Scientist: The target is a PEP-utilising enzyme mobile domain-containing protein from Myxococcota, possibly just one domain of it: MSDTDKAPLARGQGASPGQATGKMVFSPDEVVRLAAEGESVIFVRIETDSEDMPALRVAAGIVTTRGGLTSDAAIVARSLGKPCIAGCSSLVVSYADETLSVRGGVTLKKHHVLSIDGSRGLIFAD

The starting antibody Fv, numbered sequentially along each chain, is: VH: EVQLQQSGPELEKPGASVKISCKASGYTFTSSVMNWVKQSNGKSLEWIGNIVISFDFISYNQKFKGRATLTVDKSSSTAYMQLKSLTSEDSAVYYCARIGDHPLGFAYWGQGTTLTVSS VL: DIQMTQSPASLSASVGETVTITCRASKNVDSFLAWYQQKQGKSPQLLVYNANNLAEGVPSRFSGSGSGTQFSLKINSLQPEDFGSYYCQHLVQVPYTFGGGTKLEIK

The two are predicted to dock like this:
């Protein structure tokens, strides 16, 4: 029986355990809106600040390209019991284009479905 | 140099409230997470809760929820832990403690505040 | 809540001996495990973070190991200043529970 043999899009630090699958979204307001509509959302940021709290509360999972296990996003994620990957330095976020790019690789537009494993620090694109 | 200076010893009666302060210096107060810990009988350590100060995000150990209140005064770089409806079981040493910048652990501790609750 | 079972509760040893203290978590805590030393009358001090990293200024005779649910703190060649109490703590999720402690006394 085959396990997960899919290659990850990227790796980071596993900052809060668990698995989540959802549309990647960069705007905190859009995270809140889509979650209110019953959608599963992966909130993706370079780093977070206090204005992101409403999104952090409702996202199914959280990914940051900077920071580590002691970042505010990581600590909040652990307190809320939400999967979180931090410090995904191979990923590049463009807020202007609403894209996530792998350095030297693919570019994904917002709403592309991601799966994350917060224990192993693995990100998969569907 | 990071320092956490706590308020002095408290003597209270059952049913009263107490508010313990923790003044921080040597770092940017709002960029950190302040934790509170109870030590009973010089032995048992219990996590009470914390506040992610920049986010105003507070988490409580369920054991203390409803009796403990964590607040901060950003202008004085001071964290507070209030405990109400005191009983003799609340007699303990209370610490404030800060998560380290890199280490995931409580890298900095206050000196402790002794609370005695006696009838 | 994740319970942390620490053993032994007390331990007597002589200067120069090597001792090991263990900590078991009731659920997987990955490597989010810290060790503290508390000398009598003082605040706890961070010794080990993320299971196996020494905090700043901690002598190399201390080492942490383990992941998941089983963790150990080893102290090689005990020195007089090593006697006191030791605690583990997980930080994987709230509440951040501590082990019951190990009192290390001089024989």
């Amino acid at each position: 029986m085959s396990d997960t043999d899919k290659a990850p899009l990227a790796r980071g630090q596993g900052a809060s355990p668990g698995q989540a699958t959802g549309k990647m979204v960069f705007s905190p307001d859009e995270v809140v809106r889509l979650a209110a509509e019953g959608e599963s959302v992966i909130f993706v940021r370079i780093e977070t600040d206090s204005e992101d709290m409403p999104a952090l509360r409702v996202a199914a999972g959280i990914v940051t390209t900077r920071g580590g296990l002691t970042s505010d996003a990581a600590i909040v994620a652990r307190s809320l019991g939400k999967p979180c990957i931090a410090g995904c330095s191979s990923l590049v976020v463009s807020y202007a284009d609403e894209t996530l790019s792998v350095r030297g690789g693919v570019t994904l537009k917002k709403h592309h479905v991601l799966s994350i494993d917060g224990s192993r620090g693995l990100i998969f694109a569907d | 140099e990071v320092q956490l200076q706590q308020s002095g010893p408290e003597l209270e009666k059952p049913g009263a409230s107490v508010k313990i302060s923790c003044k921080a210096s040597g770092y940017t107060f709002t960029s950190s997470v302040m934790n509170w810990v109870k030590q009973s009988n010089g032995k048992s350590l219990e996590w009470i809760g914390n506040i992610v100060i920049s986010f105003d995000f507070i988490s409580y150990n369920q054991k203390f929820k409803g009796r403990a209140t964590l607040t901060v005064d950003k202008s004085s770089s001071t964290a507070y832990m209030q405990l109400k409806s005191l009983t003799s079981e609340d007699s303990a040493v209370y610490y404030c403690a800060r998560i380290g910048d890199h280490p995931l652990g409580f890298a900095y501790w206050g000196q402790g505040t002794t609370l005695t609750v006696s009838s | 809540d994740i319970q942390m079972t620490q053993s032994p509760a007390s331990l007597s040893a002589s200067v120069g001996e090597t001792v090991t203290i263990t900590c078991r978590a009731s659920k997987n805590v990955d490597s989010f495990l810290a060790w503290y030393q508390q000398k009598q009358g003082k605040s706890p001090q961070l010794l080990v973070y993320n299971a196996n990293n020494l905090a700043e200024g901690v002598p190399s005779r201390f080492s942490g190991s383990g992941s998941g649910t089983q963790f150990s703190l080893k102290i090689n060649s005990l020195q007089p200043e090593d006697f006191g109490s030791y605690y583990c703590q997980h930080l994987v999720q709230v509440p951040y529970t501590f082990g019951g402690g190990t009192k290390l006394e001089i024989k």

Where does it sit?

Colleague: On the target's helical residues from S50 to R57 and D72 to L80, with neighboring loop and strand residues such as A15, P17, D49 and T70. VH CDR-H2 lies against the helices, CDR-H3 reaches target T70, and VL covers the area around target R78. These structures and outcomes come from a structure prediction model, so real binding may differ.

Scientist: What happens with VH V33Y, S54H and S59H, together with VL V94T?

Colleague: The variant ranks far worse than the starting design, our incumbent. Originally, VH V33 rests on target I75, VH S54 hydrogen-bonds to target D72, and VL V94 and, faintly, VH S59 meet target S79. The variant has no reliable placement. Three rings replacing small side chains may crowd the interface, but no single change can be blamed.

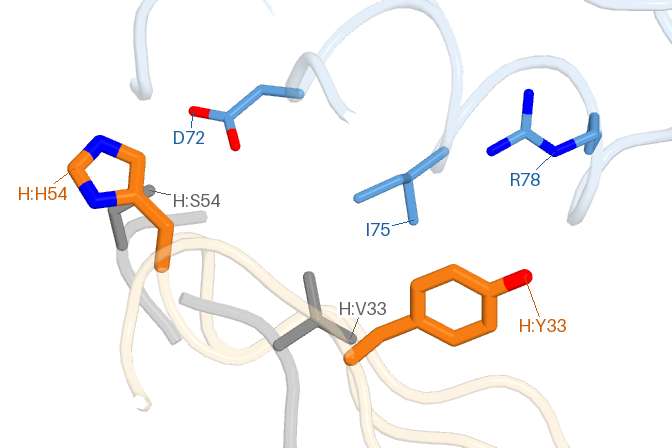
VH V33Y and S54H near target D72, I75 and R78, with old side chains gray, new ones orange and target residues blue. The close-ups each come from a single predicted structure, whose polar contacts are dashed; the description keeps to bonds found in a majority of the models.

Scientist: And VH F57E and L104D with VL F32I and V94S?

Colleague: By the model, that is much less likely to bind, and its position is uncertain. In the incumbent, VH F57 covers target M53, R57, V76, S79 and L80, while VH L104 and VL F32 both lean on target R78. Putting carboxylates where nonpolar side chains were packed is plausibly costly, even with arginines nearby.

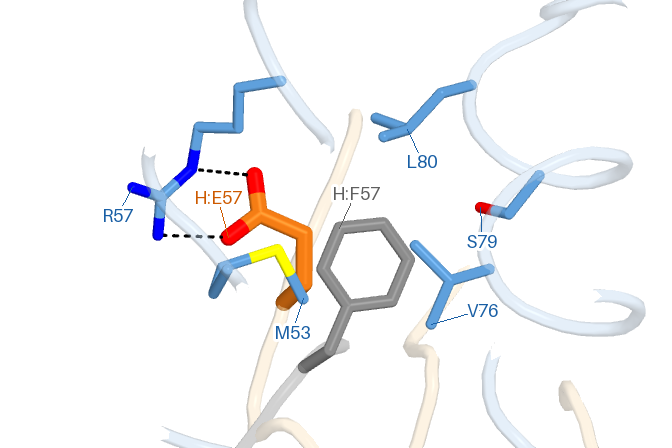
VH F57E with target M53, R57, V76, S79 and L80.

Scientist: What about VH F55P alone, in CDR-H2?

Colleague: It is expected to reduce affinity sharply. The phenylalanine nestles among target T48, D49, S50, M53, L56, D72 and V76; with proline, no dependable pose emerges. Proline has little reach and restricts the backbone, so it probably leaves that hollow empty and may distort the loop.

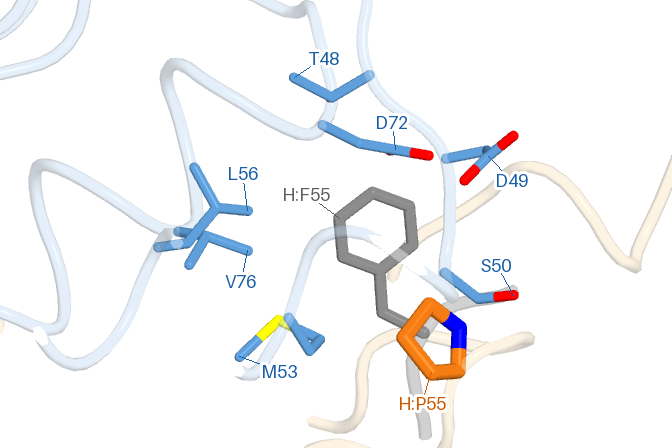
VH F55P, laid onto the earlier design's pose, with target T48, D49, S50, M53, L56, D72 and V76.

Scientist: Suppose the step is VH F55K, F57L and S59N, plus VL N50I.

Colleague: The modelled interaction gets much weaker. VH K55 forms a salt bridge with target D72 and a hydrogen bond to the D49 backbone, VH N59 bonds to target S79, and VL I50 settles on target L69. However, VH L57 keeps only target M53 and V76, and VH V52 leaves D72. The new bonds may not repay the lost packing and the cost of partly burying a lysine.

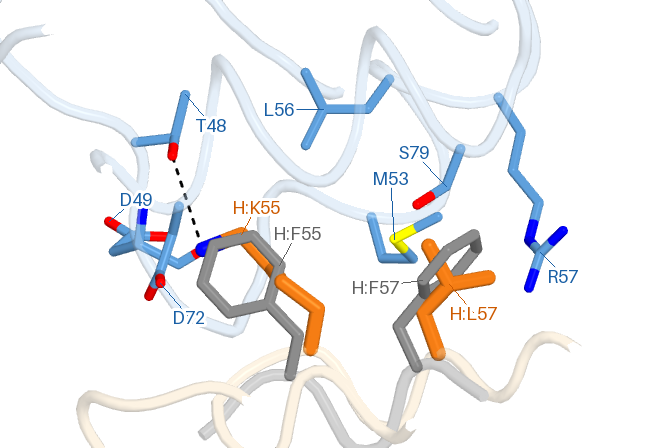
VH F55K and F57L with target T48, D49, M53, L56, R57, D72 and S79.

Scientist: How do VH S54Y, F55I and S59N fare with VL Q93V?

Colleague: They rank far worse, and the complex cannot be placed with confidence. The step removes both the VH serine that bonds to target D72 and the well-seated ring beside it. A bulky tyrosine next to a branched isoleucine may fit poorly, though the other changes could contribute.

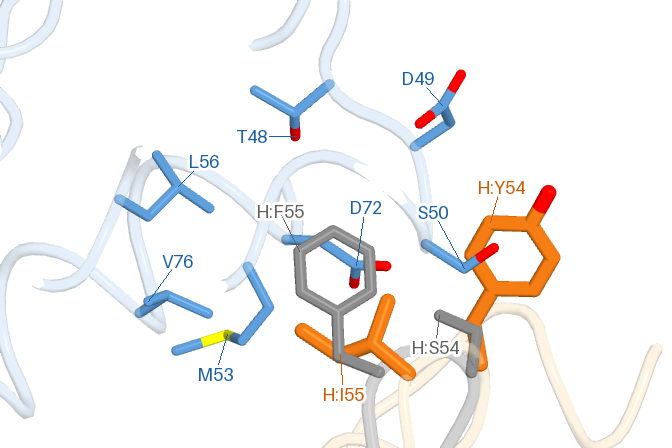
VH F55I and S54Y with target T48, D49, S50, M53, L56, D72 and V76.

Scientist: What does VL L91M do in CDR-L3?

Colleague: It ranks about the same, so the incumbent stays. Both residues hydrogen-bond to target R78 through their backbone, which likely explains why the side chain matters little. VH L104 picks up target L69 without evident benefit.

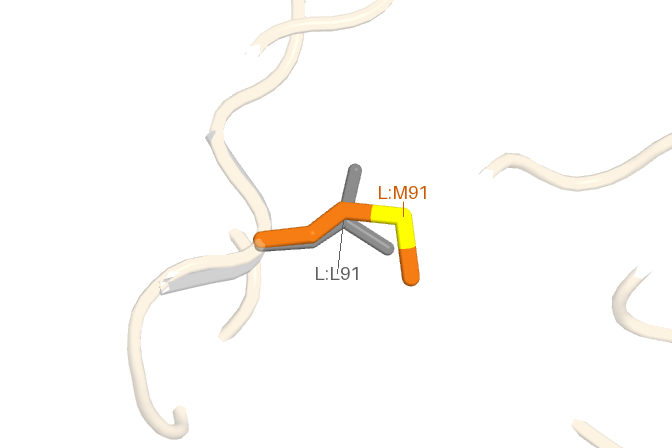
VL L91M, with no target residue close enough to be drawn.

Scientist: And VH S54D with F57W, both in CDR-H2?

Colleague: The pair is expected to reduce affinity. VH D54 puts a negative charge beside target D72, where serine offered a hydrogen bond. VH W57 keeps most of phenylalanine's partners but loses target V76. Repulsion is a reasonable suspect, although the two effects aren't separated.

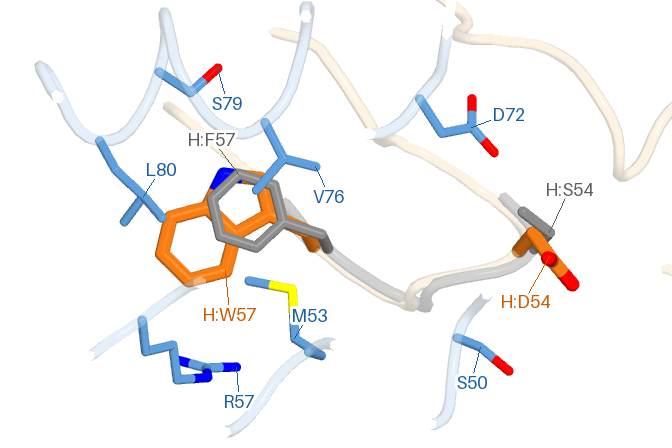
VH F57W and S54D with target S50, M53, R57, D72, V76, S79 and L80.

Scientist: What comes of VH F55M with H102D?

Colleague: The modelled interaction gets stronger, and this becomes the incumbent. VH M55 still lies against target T48, D49, S50, M53 and D72, but gives up L56 and V76. In CDR-H3, residue 102 only grazes target T70 either way. Flexible, uncharged methionine may suit this partly polar hollow, though the contacts alone don't explain the gain.

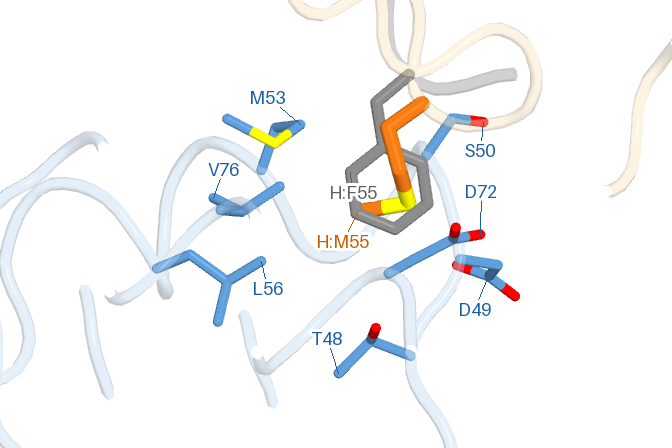
VH F55M with target T48, D49, S50, M53, L56, D72 and V76.

Scientist: On that background, what about VL Q93E?

Colleague: It is expected to enhance affinity and is carried forward. This CDR-L3 position only brushes target R78, before and after, while VH V52 gains contact with target V76. Longer-range attraction between glutamate and arginine could help, but no salt bridge appears.

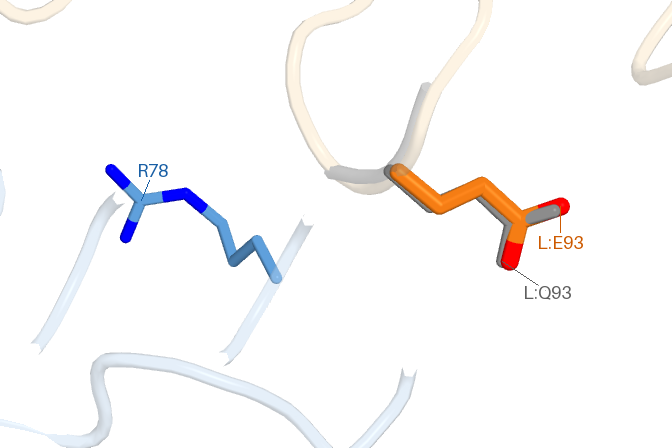
VL Q93E with target R78.

Scientist: Take VH S54R, P103E and F106L, along with VL V94I.

Colleague: That combination ranks better and takes over as incumbent. VH R54 replaces the hydrogen bond to target D72 with a salt bridge. VL I94 stays on target S79, VL Y96 gains a hydrogen bond to that serine, and VH I99 reaches target I75. In CDR-H3, residue 103 still just skims target T70, and 106 has no consistent contact. The charge pairing is an attractive explanation, but this step cannot assign credit.

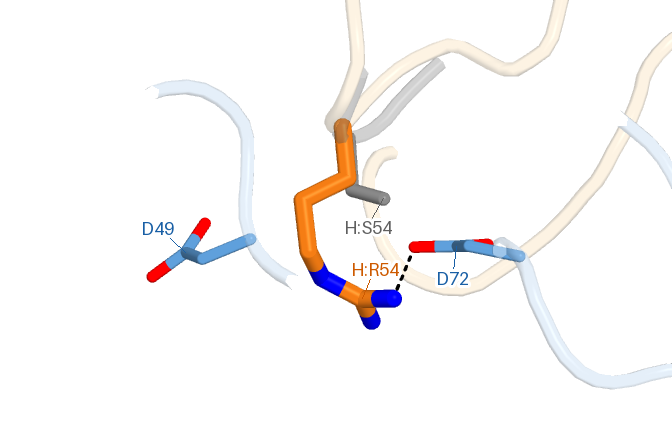
VH S54R with target D49 and D72.

Scientist: What if VH D102H restores the histidine?

Colleague: Predicted affinity is essentially unchanged, and D102 stays. Either residue makes only glancing contact with target T70. That suggests VH F55M supplied the earlier gain, although the background now differs.

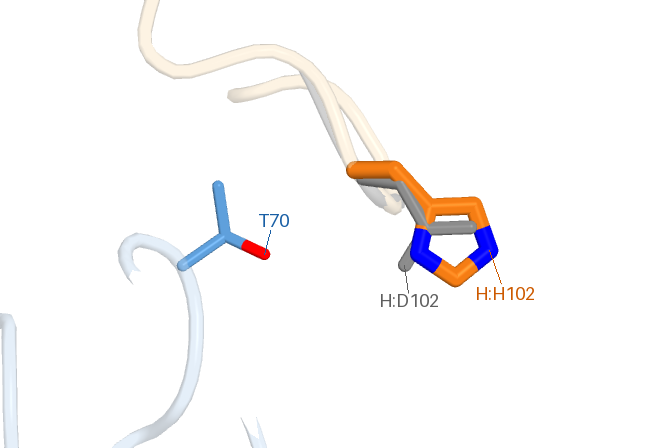
VH D102H with target T70.

Scientist: How about VH F57M and G100Y with VL D30L and I94F?

Colleague: The result is far less likely to bind, by the model. VH M57 loses target R57 and L80, and VH Y100 finds no stable partner. VL L30 gains packing on target P17, and VL F94 remains on target S79. Yet the incumbent's hydrogen bonds from VH S59 and VL Y96 to S79 vanish, as does the contact of VH I99 with target I75. The new rings may disturb the fit while methionine covers too little of the helices.

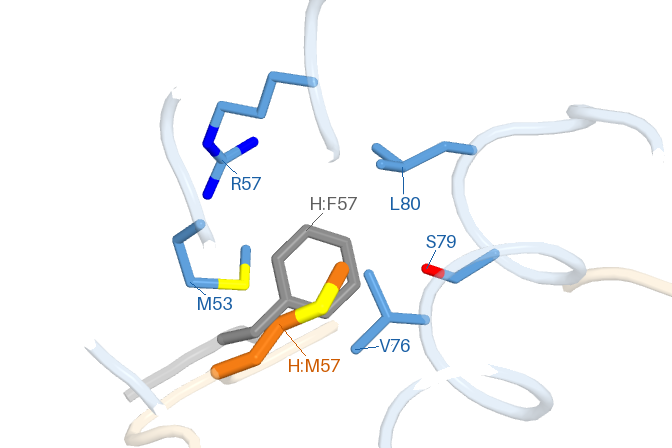
VH F57M with target M53, R57, V76, S79 and L80.

Scientist: And VL F32I by itself, in CDR-L1?

Colleague: The modelled interaction holds about level, and the change isn't kept. Phenylalanine lies on target A15, L69 and R78, whereas isoleucine hardly reaches A15 and R78. VL D30 gains a hydrogen bond to target S119, perhaps compensating. This change was therefore probably not the main problem when it accompanied VH F57E and L104D.

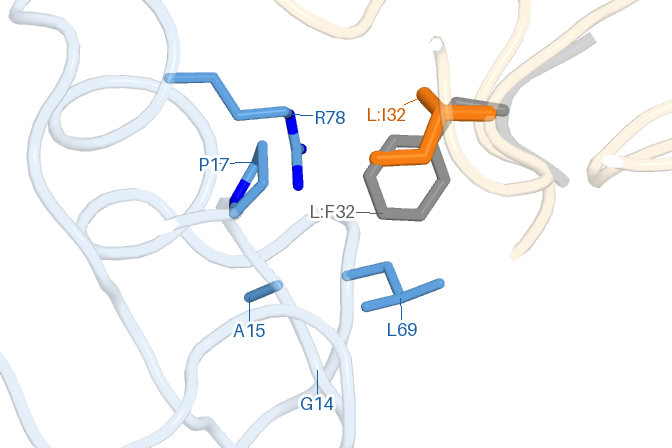
VL F32I with target G14, A15, P17, L69 and R78.

Scientist: What follows from reverting VH R54S and M55F, and VL E93Q and I94V?

Colleague: Affinity is expected to drop a great deal. The salt bridge to target D72 becomes a hydrogen bond again, VH F55 regains target L56 and V76, and the VL contacts look unchanged. These positions evidently matter as a group, since the remaining CDR-H3 changes don't sustain the gain. Touching more of the target is not necessarily better.

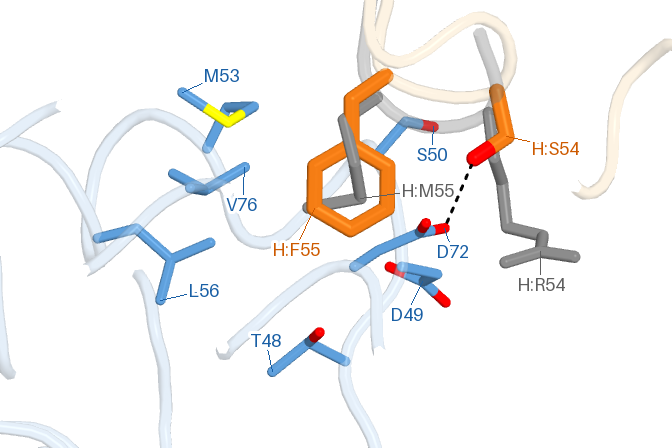
VH M55F and R54S with target T48, D49, S50, M53, L56, D72 and V76.

Scientist: What does VL L91F give?

Colleague: It ranks alongside the incumbent, which stands. The backbone hydrogen bond to target R78 persists, as it does with methionine, so several nonpolar side chains seem acceptable here.

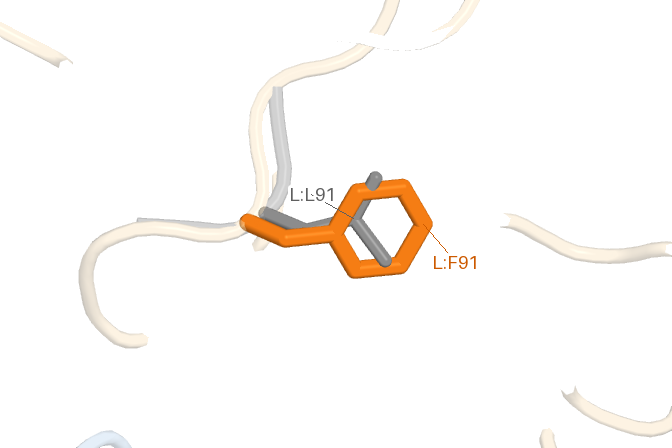
VL L91F, with no target residue near enough to be drawn.

Scientist: And VH R54W?

Colleague: The modelled interaction gets weaker. Tryptophan leans on target D49 but gives up the salt bridge with target D72. As the only change, it shows arginine is favored over a large aromatic here, most plausibly because its charge complements this acidic patch.

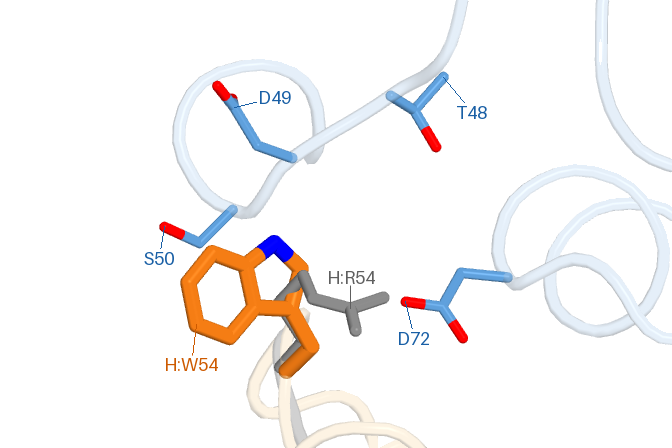
VH R54W with target T48, D49, S50 and D72.

Scientist: What about VH S59A with VL D30S?

Colleague: They leave it about as likely to bind, by the model, and neither is kept. VH A59 cannot make serine's hydrogen bond to target S79, and VL S30 loses aspartate's faint contact with target P17 and S119. Both interactions appear dispensable.

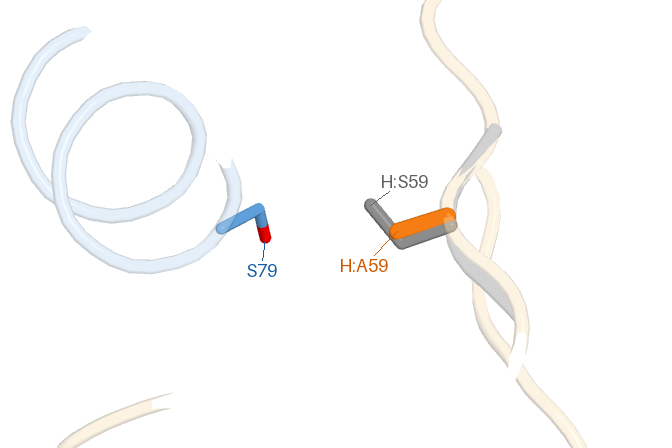
VH S59A with target S79.

Scientist: Which design comes out best overall?

Colleague: The one carrying VH S54R, F55M, H102D, P103E and F106L with VL Q93E and V94I. It ranks far better than the start and has a confidently predicted interface: VH: EVQLQQSGPELEKPGASVKISCKASGYTFTSSVMNWVKQSNGKSLEWIGNIVIRMDFISYNQKFKGRATLTVDKSSSTAYMQLKSLTSEDSAVYYCARIGDDELGLAYWGQGTTLTVSS VL: DIQMTQSPASLSASVGETVTITCRASKNVDSFLAWYQQKQGKSPQLLVYNANNLAEGVPSRFSGSGSGTQFSLKINSLQPEDFGSYYCQHLVEIPYTFGGGTKLEIK

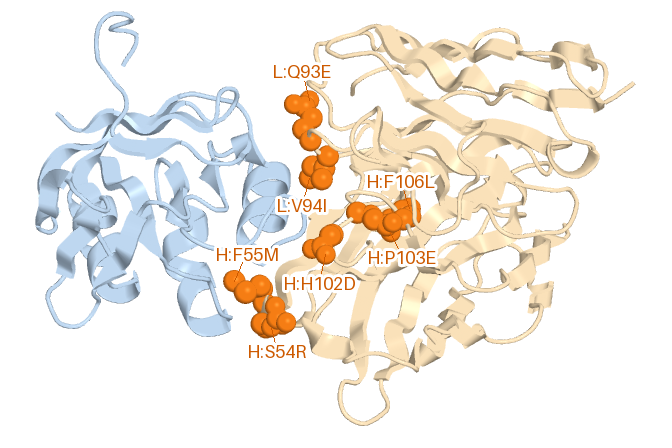
The whole final complex, with the target pale blue, the binder pale orange and side chains that differ from the start as orange spheres.

Scientist: So what does this target want from a binder?

Colleague: The predictions favor a CDR-H2 matched to the helices: arginine at VH 54 against target D72, flexible methionine at VH 55 between target D49 and M53, and phenylalanine at VH 57 across target M53, V76 and L80. Every step replacing that phenylalanine ranks worse, though always alongside other changes.

Around this core, they favor glutamate at VL 93 near target R78. The best design also keeps nonpolar packing from VH V33, I99 and L104 on target T70, I75 and R78, and VL I94 and Y96 against target S79, though their individual worth is unresolved. VH D101 and VL L91 bond to the target through their backbones. VH 59 and 102 and VL 30, 32 and 91 tolerate at least some substitution.

The predictions argue against proline at VH 55 and tryptophan at VH 54. Less directly, they discourage an acid beside target D72, charges in place of packed nonpolar side chains, and several new bulky rings at once.